The target here is a cold-shock domain (CSD) protein from Actinomycetes, and the sequence shown may be one domain of it. Cold-shock domains are small β-barrels, best known for binding single-stranded nucleic acids. Everything said below about structure or binding is the output of computation, and nothing has been tested in a laboratory.

Target sequence: MRVVQVATGRILRFDDDRGFGFIAPDAGSEDVFVHANDLLDEKSAFKPGTAVEFEIEEGNRGLKAVDVRAVGGRRPSGSGGGSGFSVELTETLLERMPELTGGQVLRIRQLVADVARDQGVSL

The site on the target mixes two kinds of surface. Its strands offer a greasy, largely aromatic patch: Phe20, Phe22, Phe33 and His35, with Leu12, Ala24, Pro25 and Val32 nearby. Around that patch lie charged residues: Arg13, Asp15, Arg18, Glu30, Asp31, Arg61 and Lys64. A binder has to cover the first and answer the second.

The starting design is a minibinder of 94 residues. Its strands 2 and 3 lie over the aromatic patch, while its loops, strand 4 and helix 2 reach the charged rim. Each round below changes two binder residues in the parent, meaning the best design so far.

Starting design: SKEEIVEAGGYIVSLTERGSLWVKRDGADDAIRILTPEDSKYATVTIEADKNDTSITVNITLKEKLKNIQRIKDRAERAKKLGINVTITVIKDN

Computed backbone of the complex, before any changes:
């Protein structure tokens, strides 16, 4: 059966050792099963509450997710500039604080990096 | 929202925090859904492994007003054929 639906949701849990978990879709009321073989990111990215994008396969046994990726994940690393944390911070600032100027965003990044260095936190 | 996972005898039974109930063989890439979250509003579930961890018993009590009881029984029969001990009891909700 070929039923492909693009959906979003959140991880309910993912058991790394057993290699499966469940997703609560943002739309609809049914939980969706996911197997490790259908994850497009590292298993460690799929913690409870992680936002995901996926396709649903409907079958006679229930709903199964395929092509599951974490939302807000990076494209596979290209020639990278900053760390993943620094990139995600920048994107979050631009999205959630659109009133900030580019210069303000850069200064916030520097402040966060300075605080992390002073605290011994690796970014 | 009470999640539970029980593994015994090469089988895994999962109850999600939203109340859906799933069964699978260990290592398989698919699972059988017995209850949806909507079904669980009218259900009580216990999941126990026997003392030797060779089998799992699933006891499901359903309220009579649940509209999909026969569908749930059919799914339970598939789980029984898989090798899991499933018992369904239907009670009157007055």
């Amino acid at each position: 059966m070929r039923v492909v639906q693009v959906a979003t949701g959140r991880i309910l849990r993912f058991d790394d050792d057993r290699g499966f978990g469940f997703i609560a879709p943002d739309a609809g009321s049914e939980d969706v099963f996911v197997h490790a073989n259908d994850l497009l990111d590292e298993k460690s990215a799929f913690k409870p509450g992680t936002a995901v994008e996926f396709e649903i396969e409907e079958g006679n046994r229930g709903l199964k997710a395929v092509d599951v990726r974490a939302v807000g994940g990076r494209r596979p690393s290209g020639s990278g500039g900053g760390s993943g944390f620094s990139v995600e911070l920048t994107e979050t600032l631009l999205e959630r604080m659109p009133e900030l100027t580019g210069g303000q965003v850069l200064r916030i990044r520097q402040l966060v990096a300075d605080v992390a260095r002073d605290q011994g936190v690796s970014l | 929202s009470k999640e539970e996972i029980v593994e015994a005898g090469g089988y895994i039974v999962s109850l999600t925090e939203r109340g859906s109930l799933w069964v699978k063989r260990d290592g398989a890439d698919d699972a059988i859904r017995i209850l949806t979250p909507e079904d669980s509003k009218y259900a009580t579930v216990t999941i126990e492994a026997d003392k030797n961890d060779t089998s799992i018993t699933v006891n499901i009590t359903l309220k009579e007003k649940l509209k999909n009881i026969q569908r749930i029984k059919d799914r339970a029969e598939r789980a029984k054929k898989l090798g899991i001990n499933v018992t369904i009891t239907v009670i009157k909700d007055n």

What happens when Tyr11Lys, on the binder's strand 2, is combined with Lys24Phe on its strand 3? The pair is strongly disfavored by the calculation, and the parent stays as it is. In the parent, Tyr11 has no steady contact with the target, while Lys24 lies against the target's Phe20 and Phe33. In the variant, the model finds no placement of the binder it can trust, so there are no new contacts to read. The round cannot say which edit does the harm.

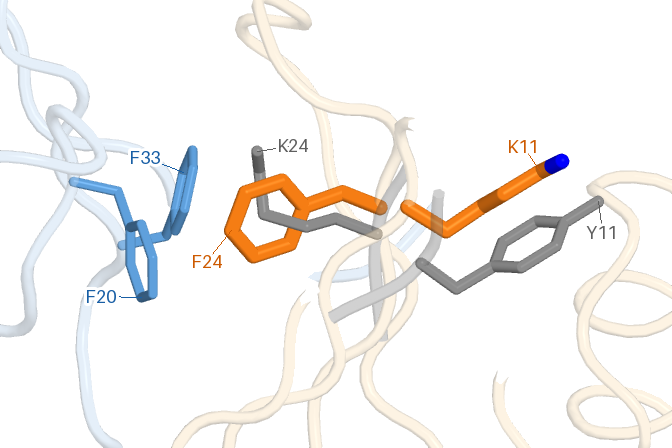
Close-up of Tyr11Lys and Lys24Phe near the target's Phe20 and Phe33, with old side chains in gray, new ones in orange and target residues in blue. In every panel, a dashed line is a polar contact in that particular model; the discussion ignores those that don't recur across predictions.

How does Lys24Phe fare when its partner is Ile91Val, on the binder's strand 7? This variant too is predicted to bind much worse, so the parent is kept. Ile91 makes no steady contact with the target, and Val91 is a small change in size. Again the binder's position on the target is not reliably predicted, which leaves the fate of Phe24 against Phe20 and Phe33 unknown. The contacts offer no explanation.

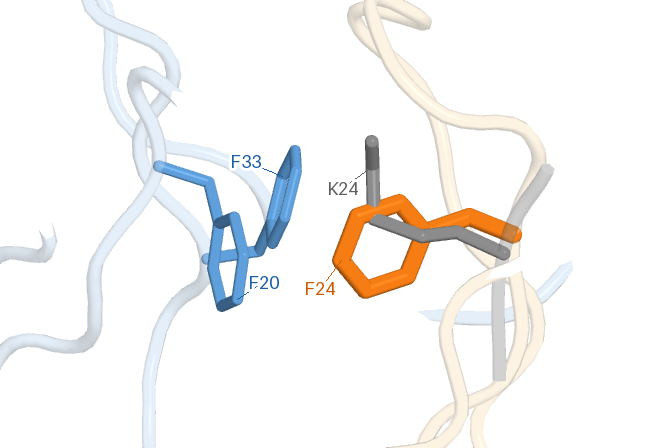
Close-up of Lys24Phe beside the target's Phe20 and Phe33.

And if Lys24Phe comes together with Arg33Asn, on the binder's strand 4? Now the variant is expected to be a far stronger binder, and it becomes the parent with both edits carried forward. Phe24 rests on the target's Phe20 and Phe33, as Lys24 did, probably a better match because aromatic meets aromatic. Asn33 gives up Arg33's salt bridge with the target's Glu30 and its packing on Gly62, but keeps the backbone-to-backbone hydrogen bond with Arg61. The binder's Arg75 also gains contact with Arg61. The two edits arrive together, so neither can claim the gain alone.

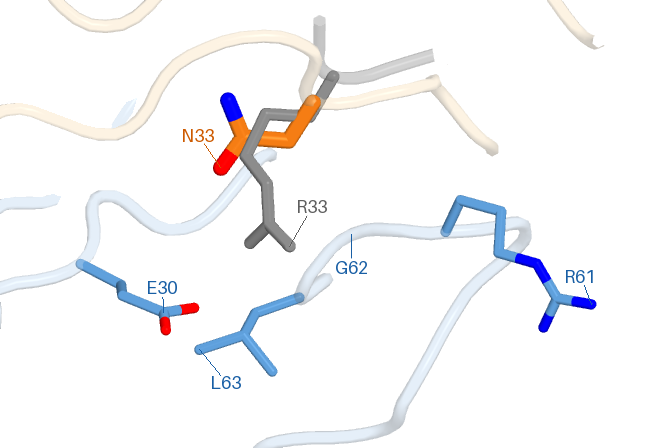
Close-up of Arg33Asn with the target's Glu30, Arg61, Gly62 and Leu63.

Do Glu4Gln, on strand 1, and Leu15Tyr, on strand 2, change anything? They do: the pair is predicted to bind worse, and the parent is unchanged. Yet neither position has a steady contact with the target, before or after. The interface therefore gives no reason for the drop. An effect within the binder itself is possible, but nothing here shows it.

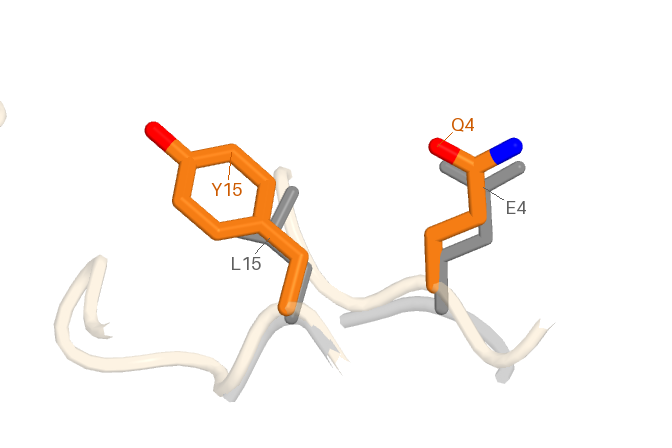
Close-up of Glu4Gln and Leu15Tyr, with no target residue close enough to be drawn.

What do Ser14Ala, on strand 2, and Asp30Glu, in the loop before strand 4, do as a pair? The calculation favors them, and the variant becomes the new parent, carrying both edits along with Phe24 and Asn33. Ala14 keeps Ser14's place against the target's Phe22. Losing a polar hydroxyl beside an aromatic ring may help, though that is an inference. At position 30, Asp30 only grazes the target's Phe33 and Lys64, and Glu30 only grazes Phe33. The round does not separate the two contributions.

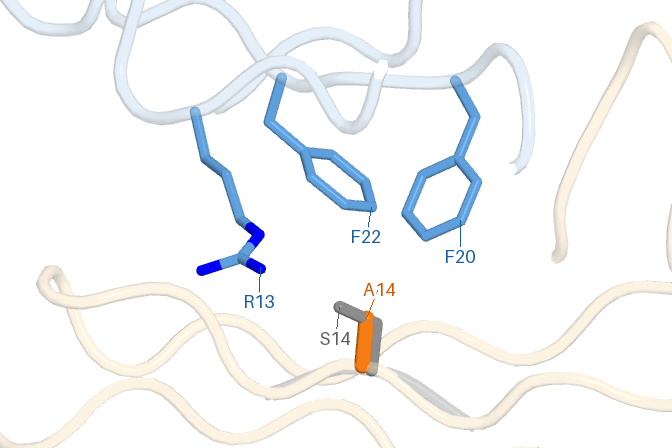
Close-up of Ser14Ala near the target's Arg13, Phe20 and Phe22.

Can the binder take Glu17Arg, in the loop after strand 2, together with Arg78Asn on helix 2? It can, with no real change in predicted binding, and the parent stays. Arg17 still lies against the target's Leu12 and adds a side-chain hydrogen bond to that residue's backbone. Asn78 replaces an arginine that sits near the target's like-charged Arg61, and it hydrogen-bonds to Arg61 while still packing there. These additions look attractive on paper, but they bring no overall gain.

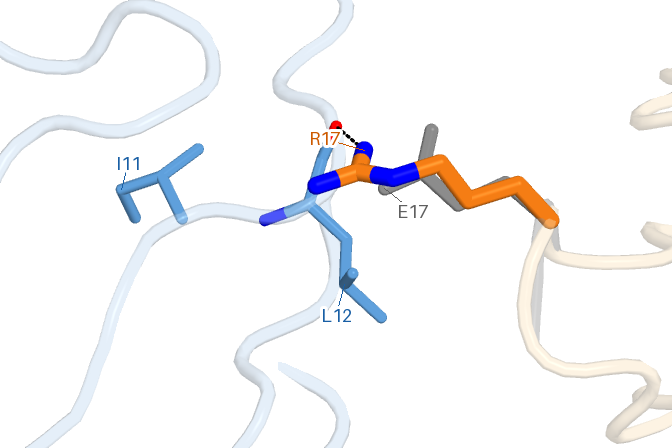
Close-up of Glu17Arg near the target's Ile11 and Leu12.

What follows from Asp29Asn and Glu30Leu, neighbors in the same binder loop? The variant is expected to be a much weaker binder, so the parent holds. Asp29 packs on the target's His35 and bonds with Lys64 twice, through its backbone and through a salt bridge. Asn29 keeps only the His35 contact. Losing the negative charge opposite Lys64 is a likely part of the cost. Leu30 gains packing on the target's Arg61, which does not make up for it, and its own share of the blame is unclear.

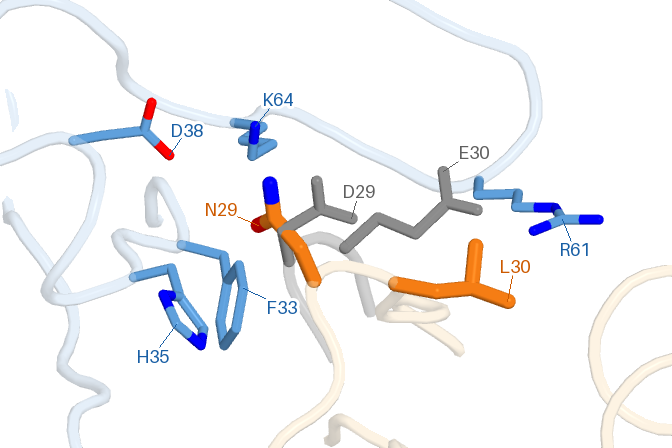
Close-up of Asp29Asn and Glu30Leu near the target's Phe33, His35, Asp38, Arg61 and Lys64.

What if position 33 returns to arginine, as Asn33Arg, alongside Asn94Asp at the chain's end? This is strongly disfavored by the calculation, and the parent remains. Asn94 has no steady contact with the target, whereas Asn33 holds the backbone pairing with Arg61. With both edits in place, the model no longer settles on a trustworthy pose. Arg33 would bring positive charge close to the target's Arg61, a plausible problem, although the starting design carries Arg33 beside Lys24 and is still placed reliably.

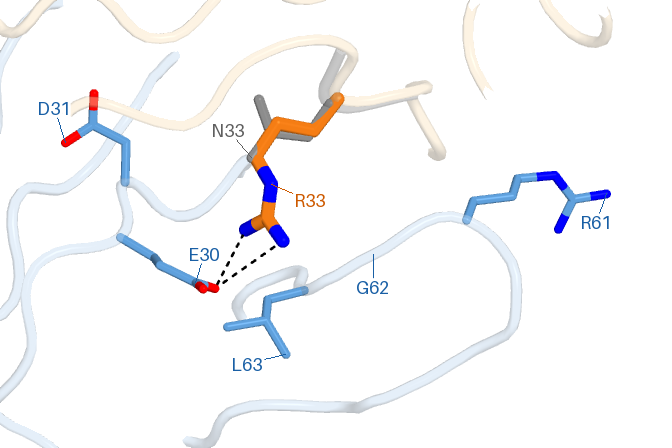
Close-up of Asn33Arg near the target's Glu30, Asp31, Arg61, Gly62 and Leu63.

How much do the side chains at 17 and 24 matter, if Glu17Ser and Phe24Ala trim both? The trimmed variant is predicted to bind worse, and the parent is kept. Phe24 covers the target's Phe20 and Phe33, but Ala24 reaches neither, and Ser17 hardly meets Leu12. The backbone hydrogen bond from the binder's Gly27 to His35 disappears too. A new salt bridge between the binder's Glu30 and the target's Arg61 does not compensate. The lost aromatic surface is the simplest explanation, but the edits are not separated.

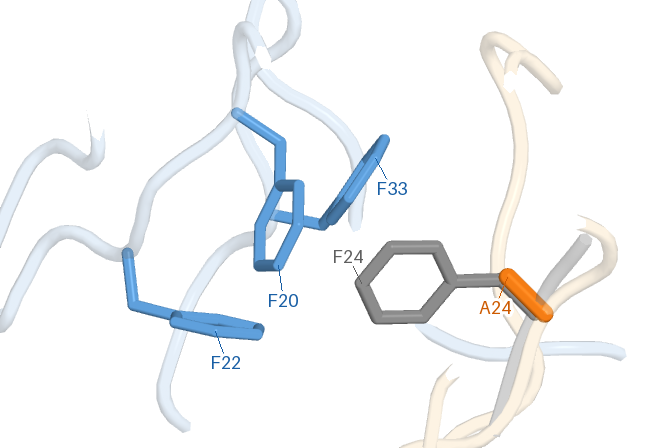
Close-up of Phe24Ala near the target's Phe20, Phe22 and Phe33.

Does more greasy bulk help, with Glu30Ile in the loop and Arg78Trp on helix 2? No, this pair is disfavored by the calculation, and the parent stands. Ile30 only brushes the target's Phe33, just as Glu30 does. Trp78 packs on the target's Asn60 and Arg61, so it touches more than Arg78 did, while the binder's Arg75 loses its hydrogen bond to Arg61's backbone. The extra contact does not translate into better predicted binding, and the contacts do not clearly say why.

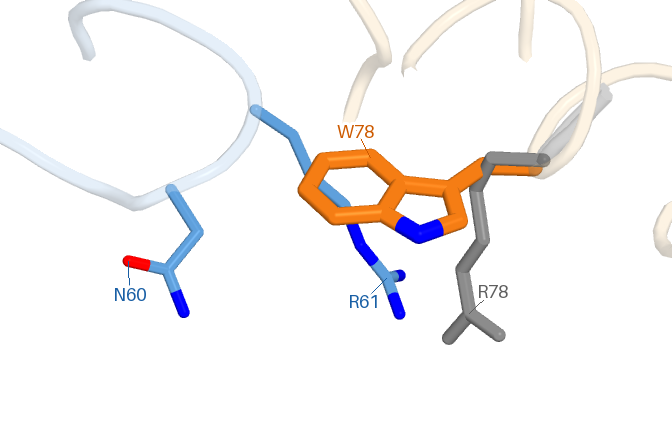
Close-up of Arg78Trp near the target's Asn60 and Arg61.

Is charge needed at Glu7, on strand 1, and Asp26, in the loop after strand 3, or will Glu7Gln and Asp26Gln do? The variant is expected to bind about as well as the parent, which is retained. Glu7 forms a salt bridge with the target's Arg18, and Gln7 swaps it for a hydrogen bond to the same residue. Asp26 makes only marginal contact with Arg18, and Gln26 makes none that lasts. A polar contact seems to serve here as well as a charged one.

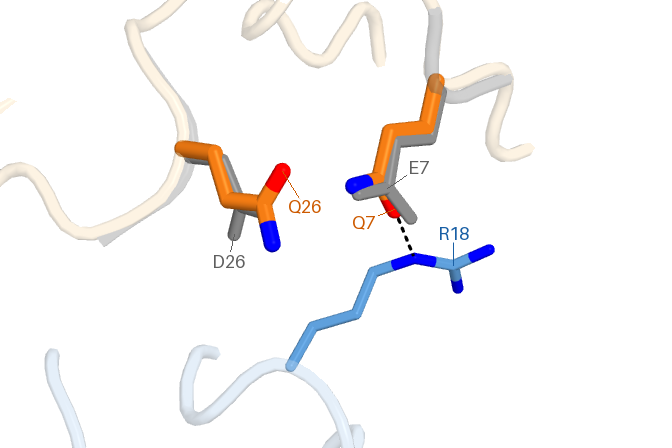
Close-up of Glu7Gln and Asp26Gln near the target's Arg18.

What becomes of the interface with Thr16Leu on strand 2 and Asp29Arg in the loop? It is predicted to bind much worse, and the parent is unchanged. Thr16 packs on the target's Phe22 and hydrogen-bonds to Asp31, while Asp29 holds Lys64 and His35. The variant has no dependable pose, so new contacts cannot be listed. Arg29 would set positive charge against Lys64, and Leu16 cannot hydrogen-bond through its side chain. Either could contribute.

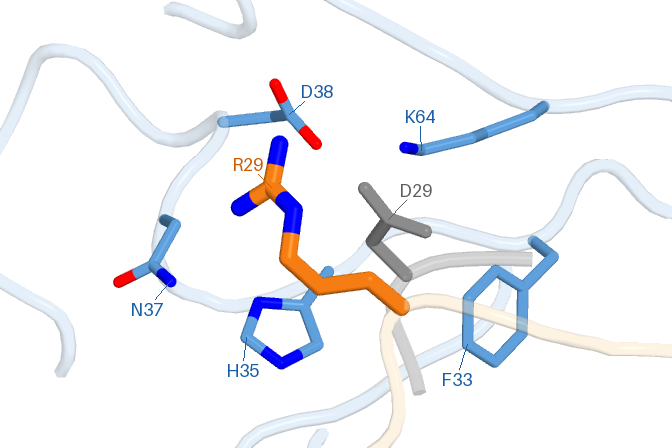
Close-up of Asp29Arg near the target's Phe33, His35, Asn37, Asp38 and Lys64.

How do Ile12Val, on strand 2, and Gly27Leu, in the loop after strand 3, behave together? The calculation strongly disfavors them, and the parent stays in place. Val12 still packs on the target's Phe20, as Ile12 does. Leu27 packs on Phe20 and His35, but the backbone hydrogen bond Gly27 makes to His35 is gone. Elsewhere, the binder's Ile5 loses Arg13 and its Glu17 loses Leu12. Leucine's bulk may be what a tight spot cannot absorb.

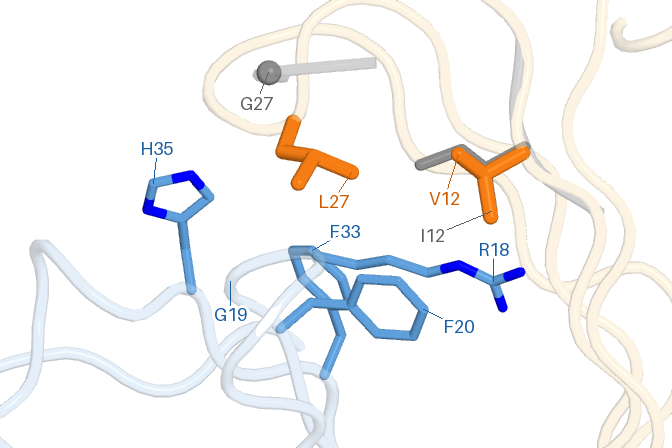
Close-up of Gly27Leu and Ile12Val near the target's Arg18, Gly19, Phe20, Phe33 and His35, with the old binder laid onto the new pose.

Will the loop between strands 3 and 4 accept charge, as Ala28Lys and Ala31Asp? The variant is expected to be a much weaker binder, and the parent is kept. Ala31 packs on the target's Phe33, and Ala28 sits at the edge of Phe33 and His35. With both replaced, no reliable pose emerges. Charged side chains beside aromatic rings are a reasonable suspect, with no way to tell which matters more.

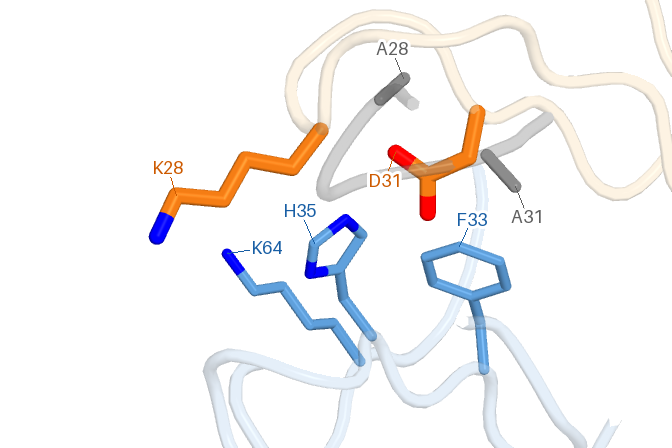
Close-up of Ala31Asp and Ala28Lys near the target's Phe33, His35 and Lys64, with the variant laid onto the earlier design's pose.

What do Glu3Lys, in the loop before strand 1, and Gly27Pro do? They are predicted to bind worse, leaving the parent as it was. Glu3 has a salt bridge with the target's Arg13, and Lys3, with the same charge as Arg13, scarcely meets it. Pro27 packs on His35 but lacks Gly27's backbone hydrogen bond. The binder's Asp29 also loses its salt bridge with Lys64 and its packing on His35. Both edits cost contacts, so the blame stays shared.

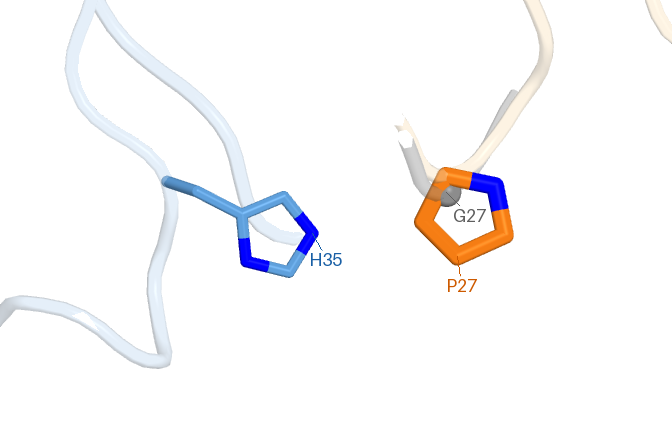
Close-up of Gly27Pro near the target's His35.

Does Ile12Val fare differently beside Glu30Gln? The pair is disfavored by the calculation, and the parent remains. Val12 again keeps its contact with the target's Phe20, and Gln30 even gains a hydrogen bond to Arg61. Against that, the binder's Arg75 and Arg78 both lose contacts with Arg61. Valine is smaller than isoleucine and may fill the space over Phe20 less well, a modest inference that the shared edits leave open.

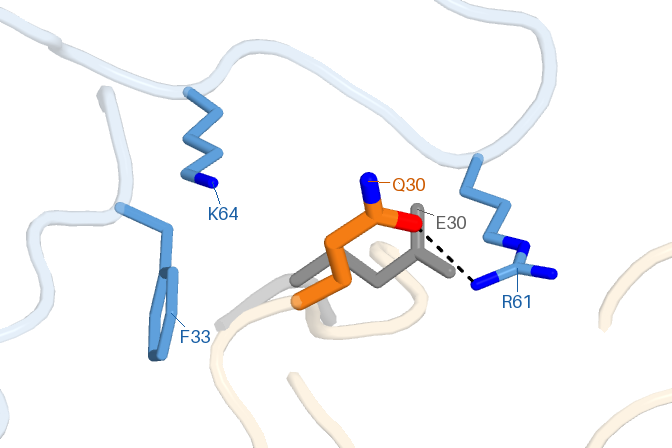
Close-up of Glu30Gln near the target's Phe33, Arg61 and Lys64.

What do larger side chains bring, with Ala14Leu on strand 2 and Pro37Arg at the start of helix 1? The result is predicted to bind much worse, and the parent is retained. The contact list alone would suggest otherwise in places: Leu14 covers the target's Phe20 as well as Phe22, and Arg37 packs on Ser29, Glu30 and Asp31 and hydrogen-bonds to the loop. But the binder's Ile5 loses Arg13 and Phe20, and Glu17 loses Leu12. Leu14 may be too big for its place.

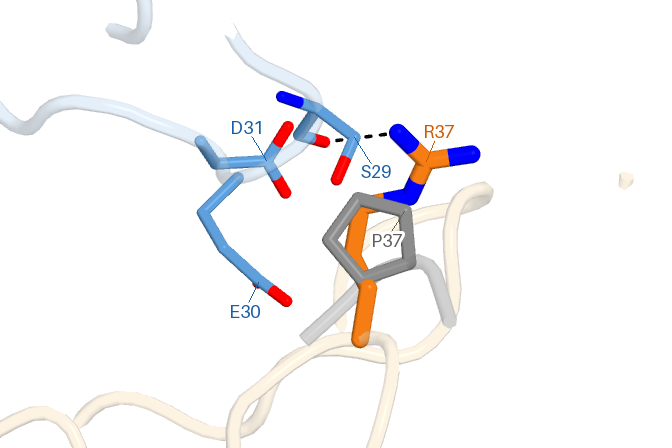
Close-up of Pro37Arg near the target's Ser29, Glu30 and Asp31.

Are Glu7 and Arg75 needed, or can Glu7Ser and Arg75Ser replace them? Predicted binding is about the same, and the parent stays. Ser7 hydrogen-bonds to the target's Arg18 in place of the salt bridge. Ser75 has no steady contact, so Arg75's packing on Arg61 and its hydrogen bond to that residue's backbone both vanish at no evident cost. Those contacts appear dispensable.

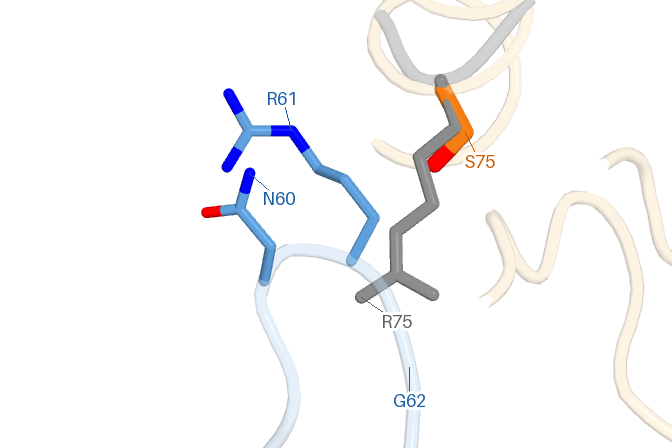
Close-up of Arg75Ser near the target's Asn60, Arg61 and Gly62.

What if the charge is reversed at two places, with Glu7Lys and Glu30Lys? The variant is expected to bind about as well as the parent, which is not replaced. Lys7 packs on the target's Arg18 despite the like charge, and Lys30 only skims Phe33, as Glu30 does. Neither negative charge seems to carry much weight, perhaps because these side chains sit at the edge of the interface.

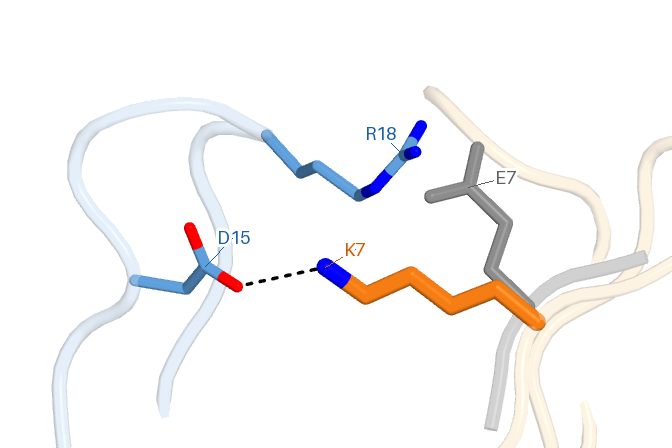
Close-up of Glu7Lys near the target's Asp15 and Arg18.

The best design overall is therefore the parent that carries Lys24Phe, Arg33Asn, Ser14Ala and Asp30Glu. It is predicted to bind far better than the starting design, with a confidently modelled interface.

Final design: SKEEIVEAGGYIVALTERGSLWVFRDGADEAINILTPEDSKYATVTIEADKNDTSITVNITLKEKLKNIQRIKDRAERAKKLGINVTITVIKDN

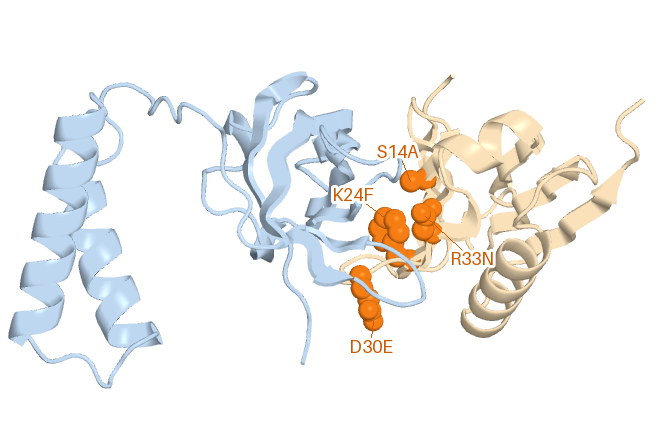
The whole final complex, with the target in pale blue, the binder in pale orange and the side chains that differ from the start as orange spheres.

What, then, does this target want from a binder? The predictions favor a snug, greasy center over Phe20, Phe22 and Phe33. Position 24 suits an aromatic side chain, since Phe24 appears in both favored parents and trimming it to alanine goes with a loss. Phe24 does poorly, however, in every round that pairs it with Arg33, so the two positions are best chosen together, with asparagine at 33. Position 14 wants something small: alanine does well, while leucine appears in a much weaker variant. Isoleucine looks preferable to valine at 12, though valine was only tried beside other edits.

Around His35 and Lys64, the loop is demanding. Asp29 offers the negative charge that Lys64 calls for, and both replacements tried there come with large losses. Gly27 is best left as glycine, and Ala28 and Ala31 are best left small and uncharged, with the doubt that shared edits impose.

The rim is more forgiving. Position 7 accepts glutamine, serine or lysine opposite Arg18, and Arg75 can become serine. Arginine at 17 and asparagine at 78 are tolerated together. At 30, lysine passes but leucine, isoleucine and glutamine appear only in weaker variants, each beside another edit. A negative charge at 3, facing Arg13, looks worth keeping. Trp22, Arg18 and Ser20 on the binder also touch the target, but no edit tests them.

The things to avoid are bulk in tight places, charge against the aromatic patch, and positive charge facing Lys64. A longer list of contacts is not by itself a sign of stronger predicted binding.